# Designing a nanobody against a YopX family protein

The target is a YopX family protein from Brevibacillus.

Target sequence: MREIKFRAWDKEDKYMLDWEMIKIDVEYSLNQLLEMNRFDIMQFTGLYDMYANEVYESDVVKGHYWNAKGRNRIIGVVQYRGNQIVIAGVKQYQGIFVPLDPLCKVIGNIHENPDLLGV

Starting nanobody, numbered sequentially along the chain: QVQLVESGGGSVQAGGSLRLSCAASGSTFSILIIGWYRQAPGKQRELVAAIVPSDRTMYADFVKGRFTISRDNAKNTVYLQMNSLKPEDTAVYYCKATLVGIPAYDEDANYWGQGTQVTVSS

Predicted complex (target, then binder):
């Protein structure tokens, strides 16, 4: 059974709340966190990278895909696209969307590592 | 790198109080998220209380108004004041530091202390 959990980026104070902290937060419930513009809520994908790290929505990953030229590398942001979990390429990979692969490696996220996005 | 040293544990009778300290070194203290966790024999480690850089505090339901977490930036120390202690509070208490701005999976993002024993007798 897929575990349902979240993390929350506090845009005002600039830190990440993990699921354990969200569960015990007496000031803000999960529903309040979801409704407030102050927080960006990211869902656990239920998937793990090659080092058994949990992969969350908005993580930046090094991943792979296969085409007629063989195995290709991609760096991108983990997103939901419809009912699929994809890597949305950044920088030189912009415009490429591929399914999240189990041999990926989480290297950061859009909030704590914006430099990975090329902006 | 962050080094954490817990202290203040010990034995107390039910209804008593203890104050745990978590002294941090090796990083700018004011940017740490500090959490107190506890682990009783045969149980999983569980979050008790946390304090974030803006001094917002969080408490598990099972400590409802009995515990207070606080921070002293001049001493680079986080405290857990534990009042009205119960036998079920018996556990090893650990502090955990999380560096703000480093993803949780990074080996440099999270540090644990070695723990301090709290024993509450009836």

All structures and binding effects described here come from prediction, not from measurement.

## Round 1: valine 52 to threonine

Q: The nanobody's Val52, in CDR2, packs against Tyr15 on a target strand. What happens if it becomes threonine, similar in shape but carrying a hydroxyl?

A: The design ranks about the same, and the starting sequence remains the current lead. Thr52 keeps the packing, and both it and the binder's Ser54 now hydrogen-bond to Tyr15. Elsewhere, the binder's Tyr105 stops packing against target Ile107, which may offset the gain.

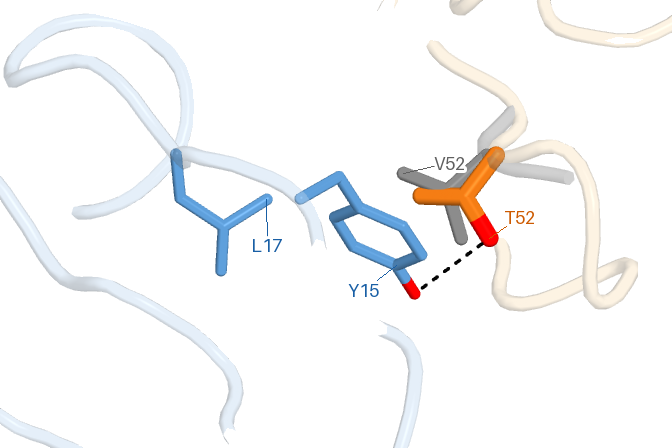
Valine 52 to threonine beside target Tyr15 and Leu17, with the old side chain gray, the new one orange and target residues blue. Each close-up shows one of several predicted models, with close polar atoms joined by dashes; a bond that most other predictions lack is treated as absent in the text.

## Round 2: threonine 28 to serine

Q: Thr28, in the binder's CDR1, has no lasting contact with the target. Does trimming it to serine matter?

A: The ranking is essentially unchanged, so threonine stays. Ser28 is also out of contact, which probably explains the indifference, although the binder's Pro103 loses touch with target Asn113.

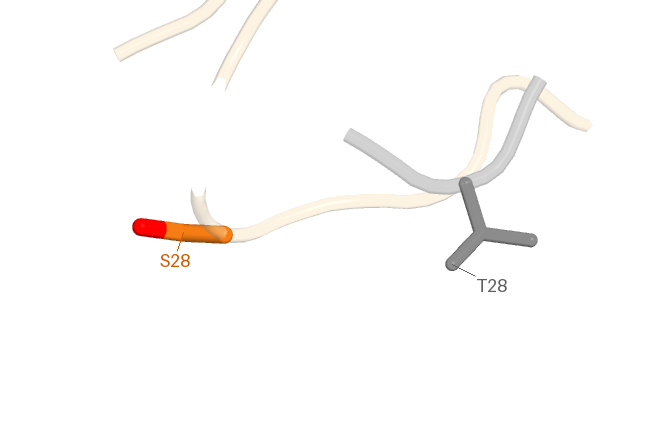
Threonine 28 to serine, with the old binder overlaid on the new pose and no target residue near enough to draw.

## Round 3: methionine 58 to asparagine

Q: The binder's Met58, in CDR2, rests against target Leu17, Met21, Ile24 and Asp25. How does a shorter, polar asparagine fare there?

A: The modelled interface deteriorates sharply, and the mutation is dropped. The complex cannot be placed reliably, so there are no new contacts to read. The patch is mostly hydrophobic, and an amide would probably cover it poorly while giving up hydrogen bonds to water.

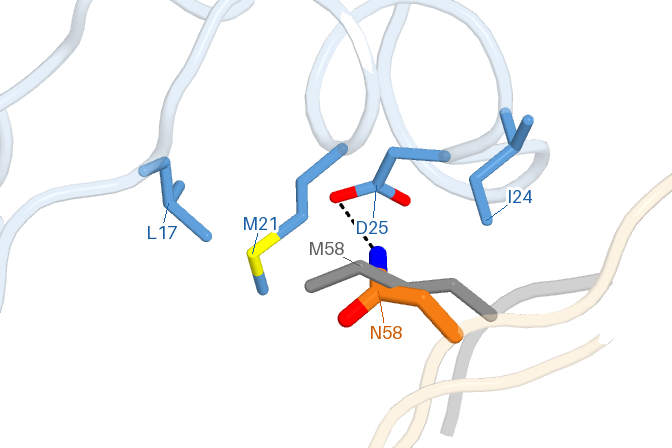
Methionine 58 to asparagine, with target Leu17, Met21, Ile24 and Asp25.

## Round 4: methionine 58 to phenylalanine

Q: What if the same Met58, on that largely nonpolar patch, becomes an aromatic phenylalanine?

A: The modelled interaction gets stronger, and the Phe58 design becomes the current lead. The ring meets the same target residues, probably offering a broader, more rigid surface. Next door, the binder's Tyr59 gains a backbone-to-backbone hydrogen bond with target Ile24, and its Arg56 is no longer near the like-charged target Arg38. The binder's Pro53 and Pro103 give up packing on target Tyr15 and Asn113, respectively.

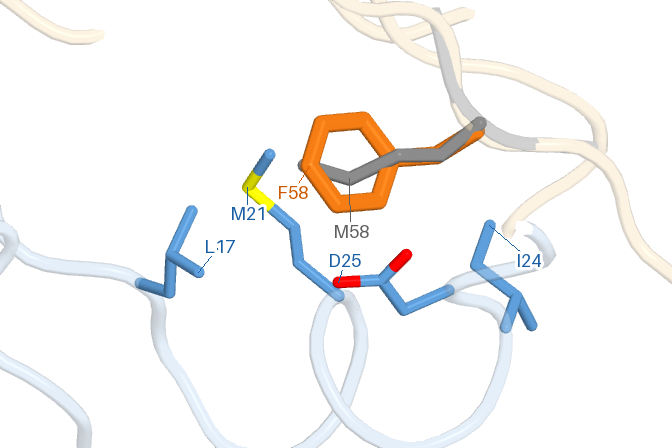
Methionine 58 to phenylalanine, with target Leu17, Met21, Ile24 and Asp25.

## Round 5: isoleucine 33 to valine

Q: In CDR1, the binder's Ile33 touches both Tyr15 and Met21 of the target. What does valine, just one carbon smaller, do?

A: It ranks far worse, so isoleucine is kept. Val33 still reaches Met21 but not Tyr15, and the backbone bond between binder Tyr59 and target Ile24 disappears. Isoleucine's extra length seems necessary to bridge the target's strand and helix.

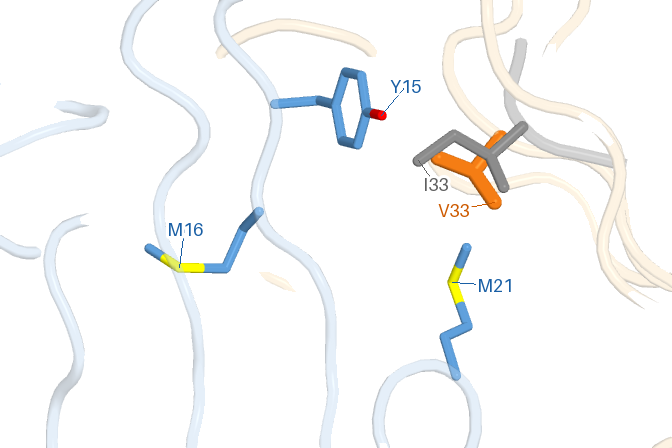
Isoleucine 33 to valine, with target Tyr15, Met16 and Met21.

## Round 6: threonine 28 to serine

Q: With Phe58 in place, the binder's Thr28 still sits clear of the target. How does serine do in this background?

A: Once again the ranking hardly moves, and the current lead stands. Ser28 finds no partner, consistent with a position outside the interface.

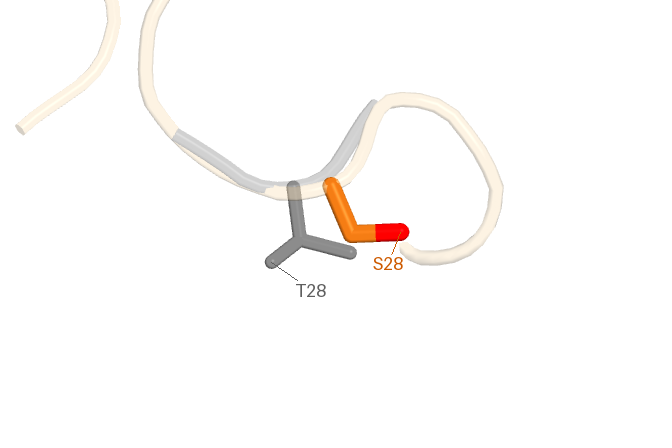
Threonine 28 to serine, with no target residue close enough to show.

## Round 7: phenylalanine 58 to tryptophan

Q: The binder's Phe58 covers target Leu17, Met21, Ile24 and Asp25. What comes of enlarging its ring to tryptophan?

A: The change is computed to be strongly unfavorable, and Phe58 stays. No dependable binding arrangement emerges. Taken with the other residues tried here, this suggests a hydrophobic site of limited size, which accepts methionine, prefers phenylalanine and lacks room for a double ring.

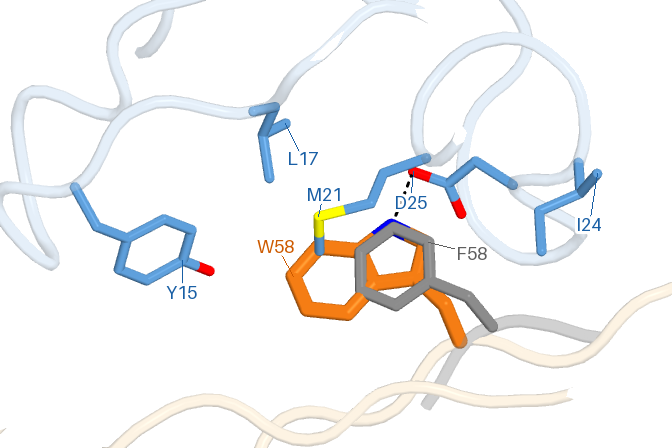
Phenylalanine 58 to tryptophan, with target residues including Leu17, Met21, Ile24 and Asp25.

## Round 8: proline 103 to aspartate

Q: In the current lead, Pro103 of CDR3 leans on Glu112 in a target loop. What follows if it becomes aspartate?

A: The design ranks much worse and is set aside. Its position on the target is too uncertain to assign contacts. Plausibly, aspartate brings a negative charge up against Glu112, while the loss of proline's ring loosens CDR3.

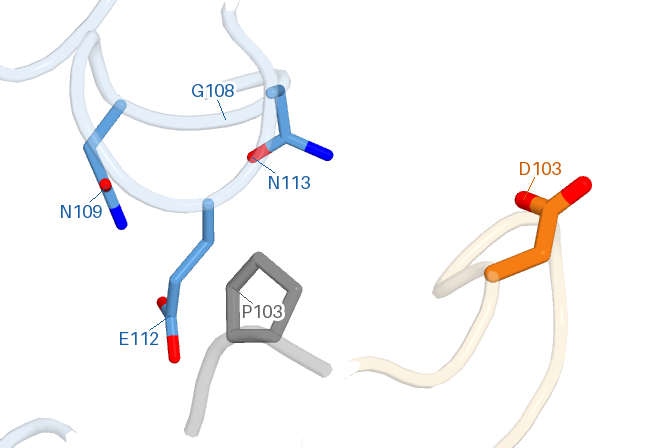
Proline 103 to aspartate, overlaid on the earlier design's pose, with target Gly108, Asn109, Glu112 and Asn113.

## Round 9: tyrosine 105 to threonine

Q: The binder's Tyr105, in CDR3, lies against target Asn53, Val106, Ile107 and Gly108, and hydrogen-bonds to the Gly108 backbone. What is the effect of a much smaller threonine?

A: The modelled interface holds about level, and tyrosine is retained. Thr105 packs only on Asn53 and Val106, without the hydrogen bond. However, the binder's Pro103 shifts from target Glu112 to Gly108 and Asn113, perhaps compensating. The aromatic ring appears dispensable.

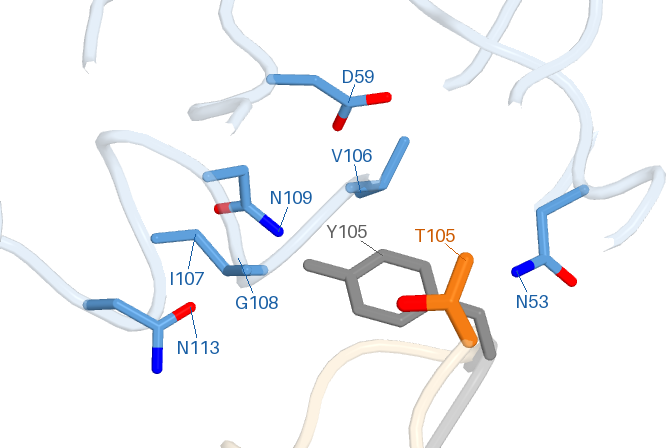
Tyrosine 105 to threonine, with target residues including Asn53, Val106, Ile107 and Gly108.

## Round 10: glycine 101 to tyrosine

Q: Gly101, in the binder's CDR3, only grazes target Glu112. What does a large tyrosine side chain do there?

A: The modelled interaction gets much weaker, so glycine remains. Tyr101 makes no stable contact, and the binder's Tyr59, Pro103 and Tyr105 lose their links to target Ile24, Glu112 and Val106, respectively. The loop may need glycine's small size or backbone freedom to seat itself.

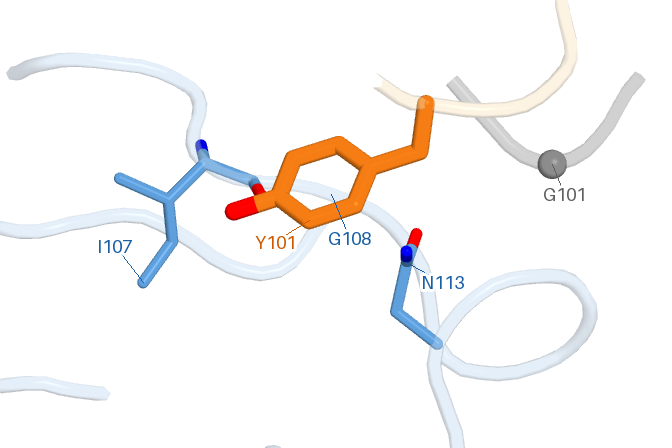
Glycine 101 to tyrosine, with the old binder overlaid on the new pose, near target Ile107, Gly108 and Asn113.

## Round 11: tyrosine 105 to arginine

Q: The binder's Tyr105 spans target Asn53 and the strand from Val106 to Gly108. How does a long, positively charged arginine compare?

A: It ranks worse and is not adopted. Arg105 merely brushes Asn53 and Val106, and binder Tyr59 loses its backbone bond to target Ile24. Since threonine is tolerated, the likely trouble is a flexible, charged side chain that does not settle against these uncharged residues.

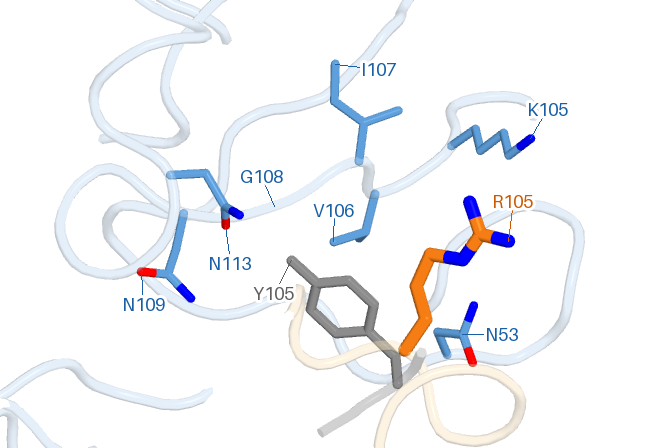
Tyrosine 105 to arginine, with target residues including Asn53, Lys105, Val106 and Gly108.

## Round 12: valine 52 to leucine

Q: The binder's Val52 sits against target Tyr15. What happens with leucine, also hydrophobic but longer?

A: A large deterioration of the modelled interface leaves Val52 in place. Leu52 touches target Leu17 as well as Tyr15, but its neighbors suffer. The binder's Ile33 leaves Tyr15, its Ser54 loses a hydrogen bond to target Asp13, and its Arg56 stops packing on target Glu27 and nears Arg38. The added bulk probably pushes the surrounding residues out of position.

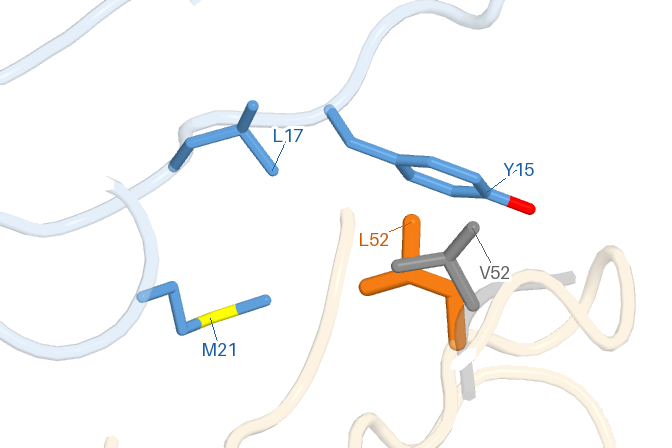
Valine 52 to leucine, with target Tyr15, Leu17 and Met21.

## Round 13: arginine 56 to tryptophan

Q: Arg56, in the binder's CDR2, forms salt bridges with target Asp25 and Glu27 and packs against Glu27 and Tyr28. Where does tryptophan leave the design?

A: Far down the ranking, so arginine is kept. The prediction settles on no trustworthy complex. Tryptophan could in principle pack against a tyrosine, but it cannot balance the acidic loop's charge, and that loss is the likeliest cause.

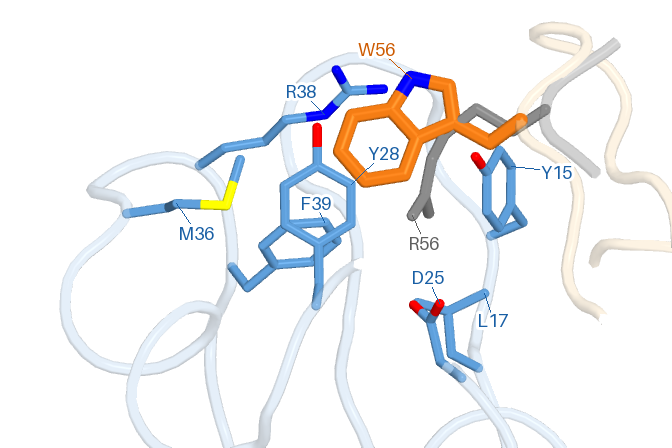
Arginine 56 to tryptophan, with target residues including Asp25, Tyr28 and Arg38.

## Round 14: serine 54 to histidine

Q: The binder's Ser54, in CDR2, hydrogen-bonds to Asp13 in a target loop. How does histidine, a larger hydrogen-bond donor, perform?

A: The mutation is computed to be unfavorable and is discarded. His54 keeps the bond and also packs on Asp13, so the local contacts do not explain the result. Binder Tyr59 does lose its backbone bond to target Ile24, perhaps because the ring nudges CDR2.

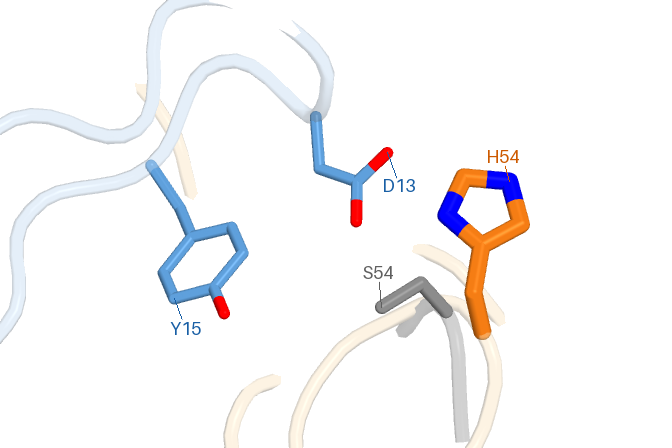
Serine 54 to histidine, with target Asp13 and Tyr15.

## Round 15: valine 100 to proline

Q: From CDR3, the binder's Val100 also presses on target Tyr15. What does proline do in its place?

A: The modelled interaction gets weaker, and valine stays. Pro100 leaves Tyr15 and only skims target Glu112. The binder's Pro103 moves from Glu112 to target Gly108 and its Tyr105 bonds to the target's Val106 backbone, while its Tyr59 loses the bond to Ile24. Proline's constrained backbone probably redirects the loop.

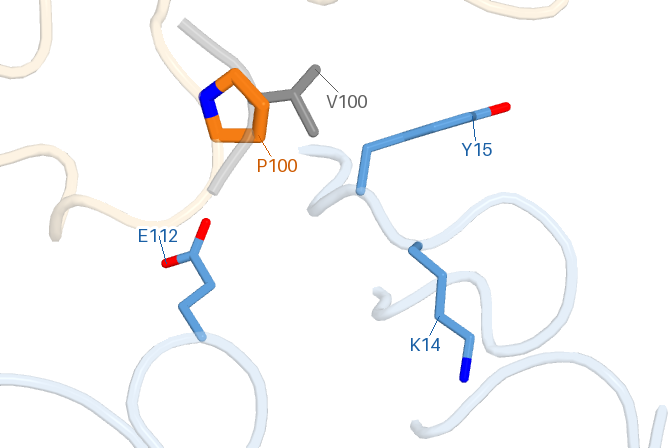
Valine 100 to proline, with target Lys14, Tyr15 and Glu112.

## Round 16: tyrosine 105 to glycine

Q: The binder's Tyr105 packs on target Asn53 and Val106 through Gly108. What if glycine replaces it, leaving no side chain?

A: The design ranks far worse, and the current lead is unchanged. Gly105 has no persistent contact, and the binder's Tyr59 and Pro103 lose their links to target Ile24 and Glu112. Alongside threonine and arginine, this suggests the position needs a side chain that packs, even a small one.

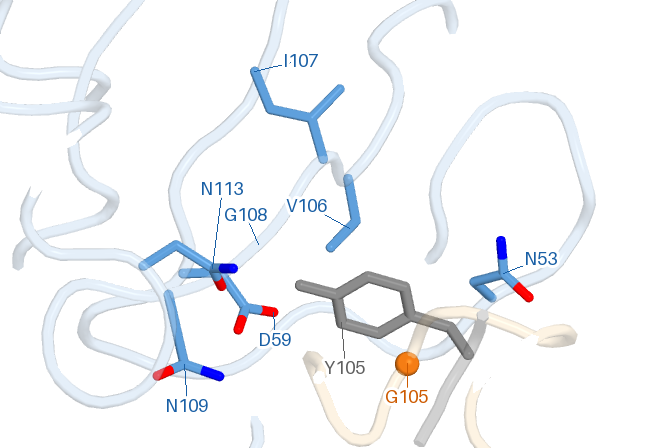
Tyrosine 105 to glycine, with target residues including Asn53, Val106, Ile107 and Gly108.

## Round 17: valine 52 to threonine

Q: The binder's Val52 still packs on target Tyr15. What does threonine do now that position 58 is phenylalanine?

A: The modelled interface improves, and this design becomes the current lead. Thr52 packs on Tyr15 and hydrogen-bonds to it, the binder's Ser54 bonds to it too, and Pro53 regains its packing there. Threonine seems to add a polar partner without leucine's bulk. The same mutation was neutral in round 1, so the benefit may depend on Phe58, though variation between predictions could also contribute.

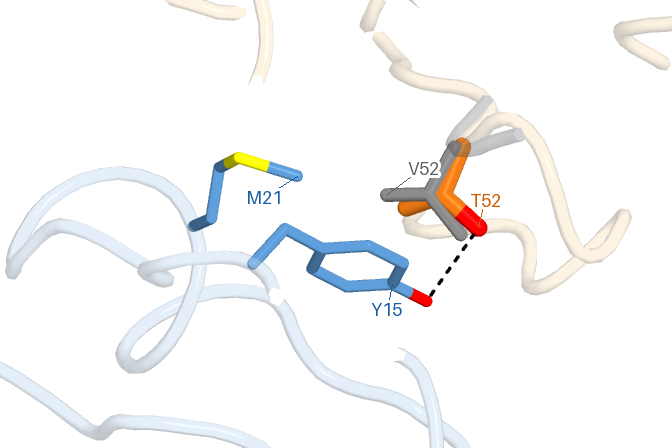
Valine 52 to threonine, with target Tyr15 and Met21.

## Round 18: isoleucine 31 to asparagine

Q: Ile31, in the binder's CDR1, makes no sustained contact with the target. Does a polar asparagine change anything?

A: The ranking is much the same, and isoleucine is retained. Asn31 also stays off the target, so its polarity probably has little bearing on the interface.

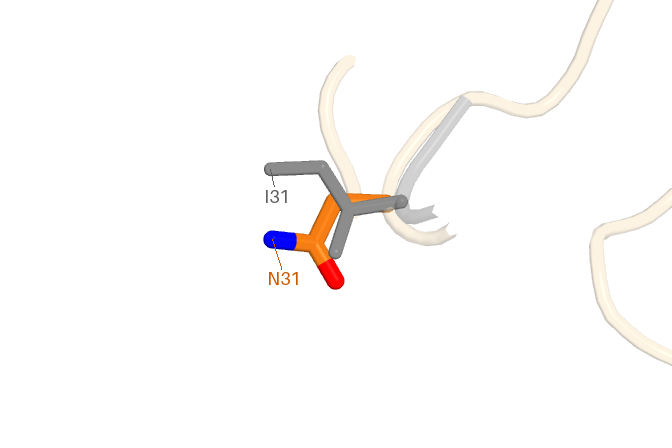
Isoleucine 31 to asparagine, with no target residue near enough to appear.

## The best design and what the target wants

The best design is the one from round 17, carrying methionine 58 to phenylalanine and valine 52 to threonine. It ranks far better than the start, and its interface is predicted with moderate confidence.

Final sequence: QVQLVESGGGSVQAGGSLRLSCAASGSTFSILIIGWYRQAPGKQRELVAAITPSDRTFYADFVKGRFTISRDNAKNTVYLQMNSLKPEDTAVYYCKATLVGIPAYDEDANYWGQGTQVTVSS

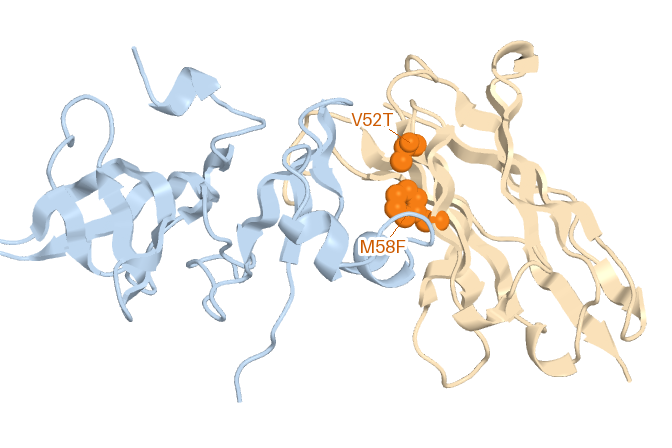
The whole final complex, with the target pale blue, the binder pale orange and the side chains that differ from the start as orange spheres.

The predictions favor closely sized side chains around the target's Tyr15: isoleucine at binder position 33, threonine at 52 and valine at 100, with a small serine at 54 bonding to both Tyr15 and Asp13. On the target's hydrophobic Leu17, Met21 and Ile24 patch, they favor phenylalanine at binder position 58. The binder's Tyr59 backbone bond and framework Leu47 also engage this patch, though neither residue was mutated. The target's acidic Asp25 and Glu27 appear to want a positive partner, supplied by the binder's Arg56.

In CDR3, the predictions favor keeping Gly101 and Pro103, with an uncharged side chain at 105, either tyrosine or threonine, against the target's Val106. Binder positions 28 and 31 tolerate the changes tried. The choices to avoid are extra bulk at 52, 54 or 101, a shorter residue at 33, a polar or oversized one at 58, loss of the charge at 56, proline at 100, an acid at 103, and arginine or glycine at 105.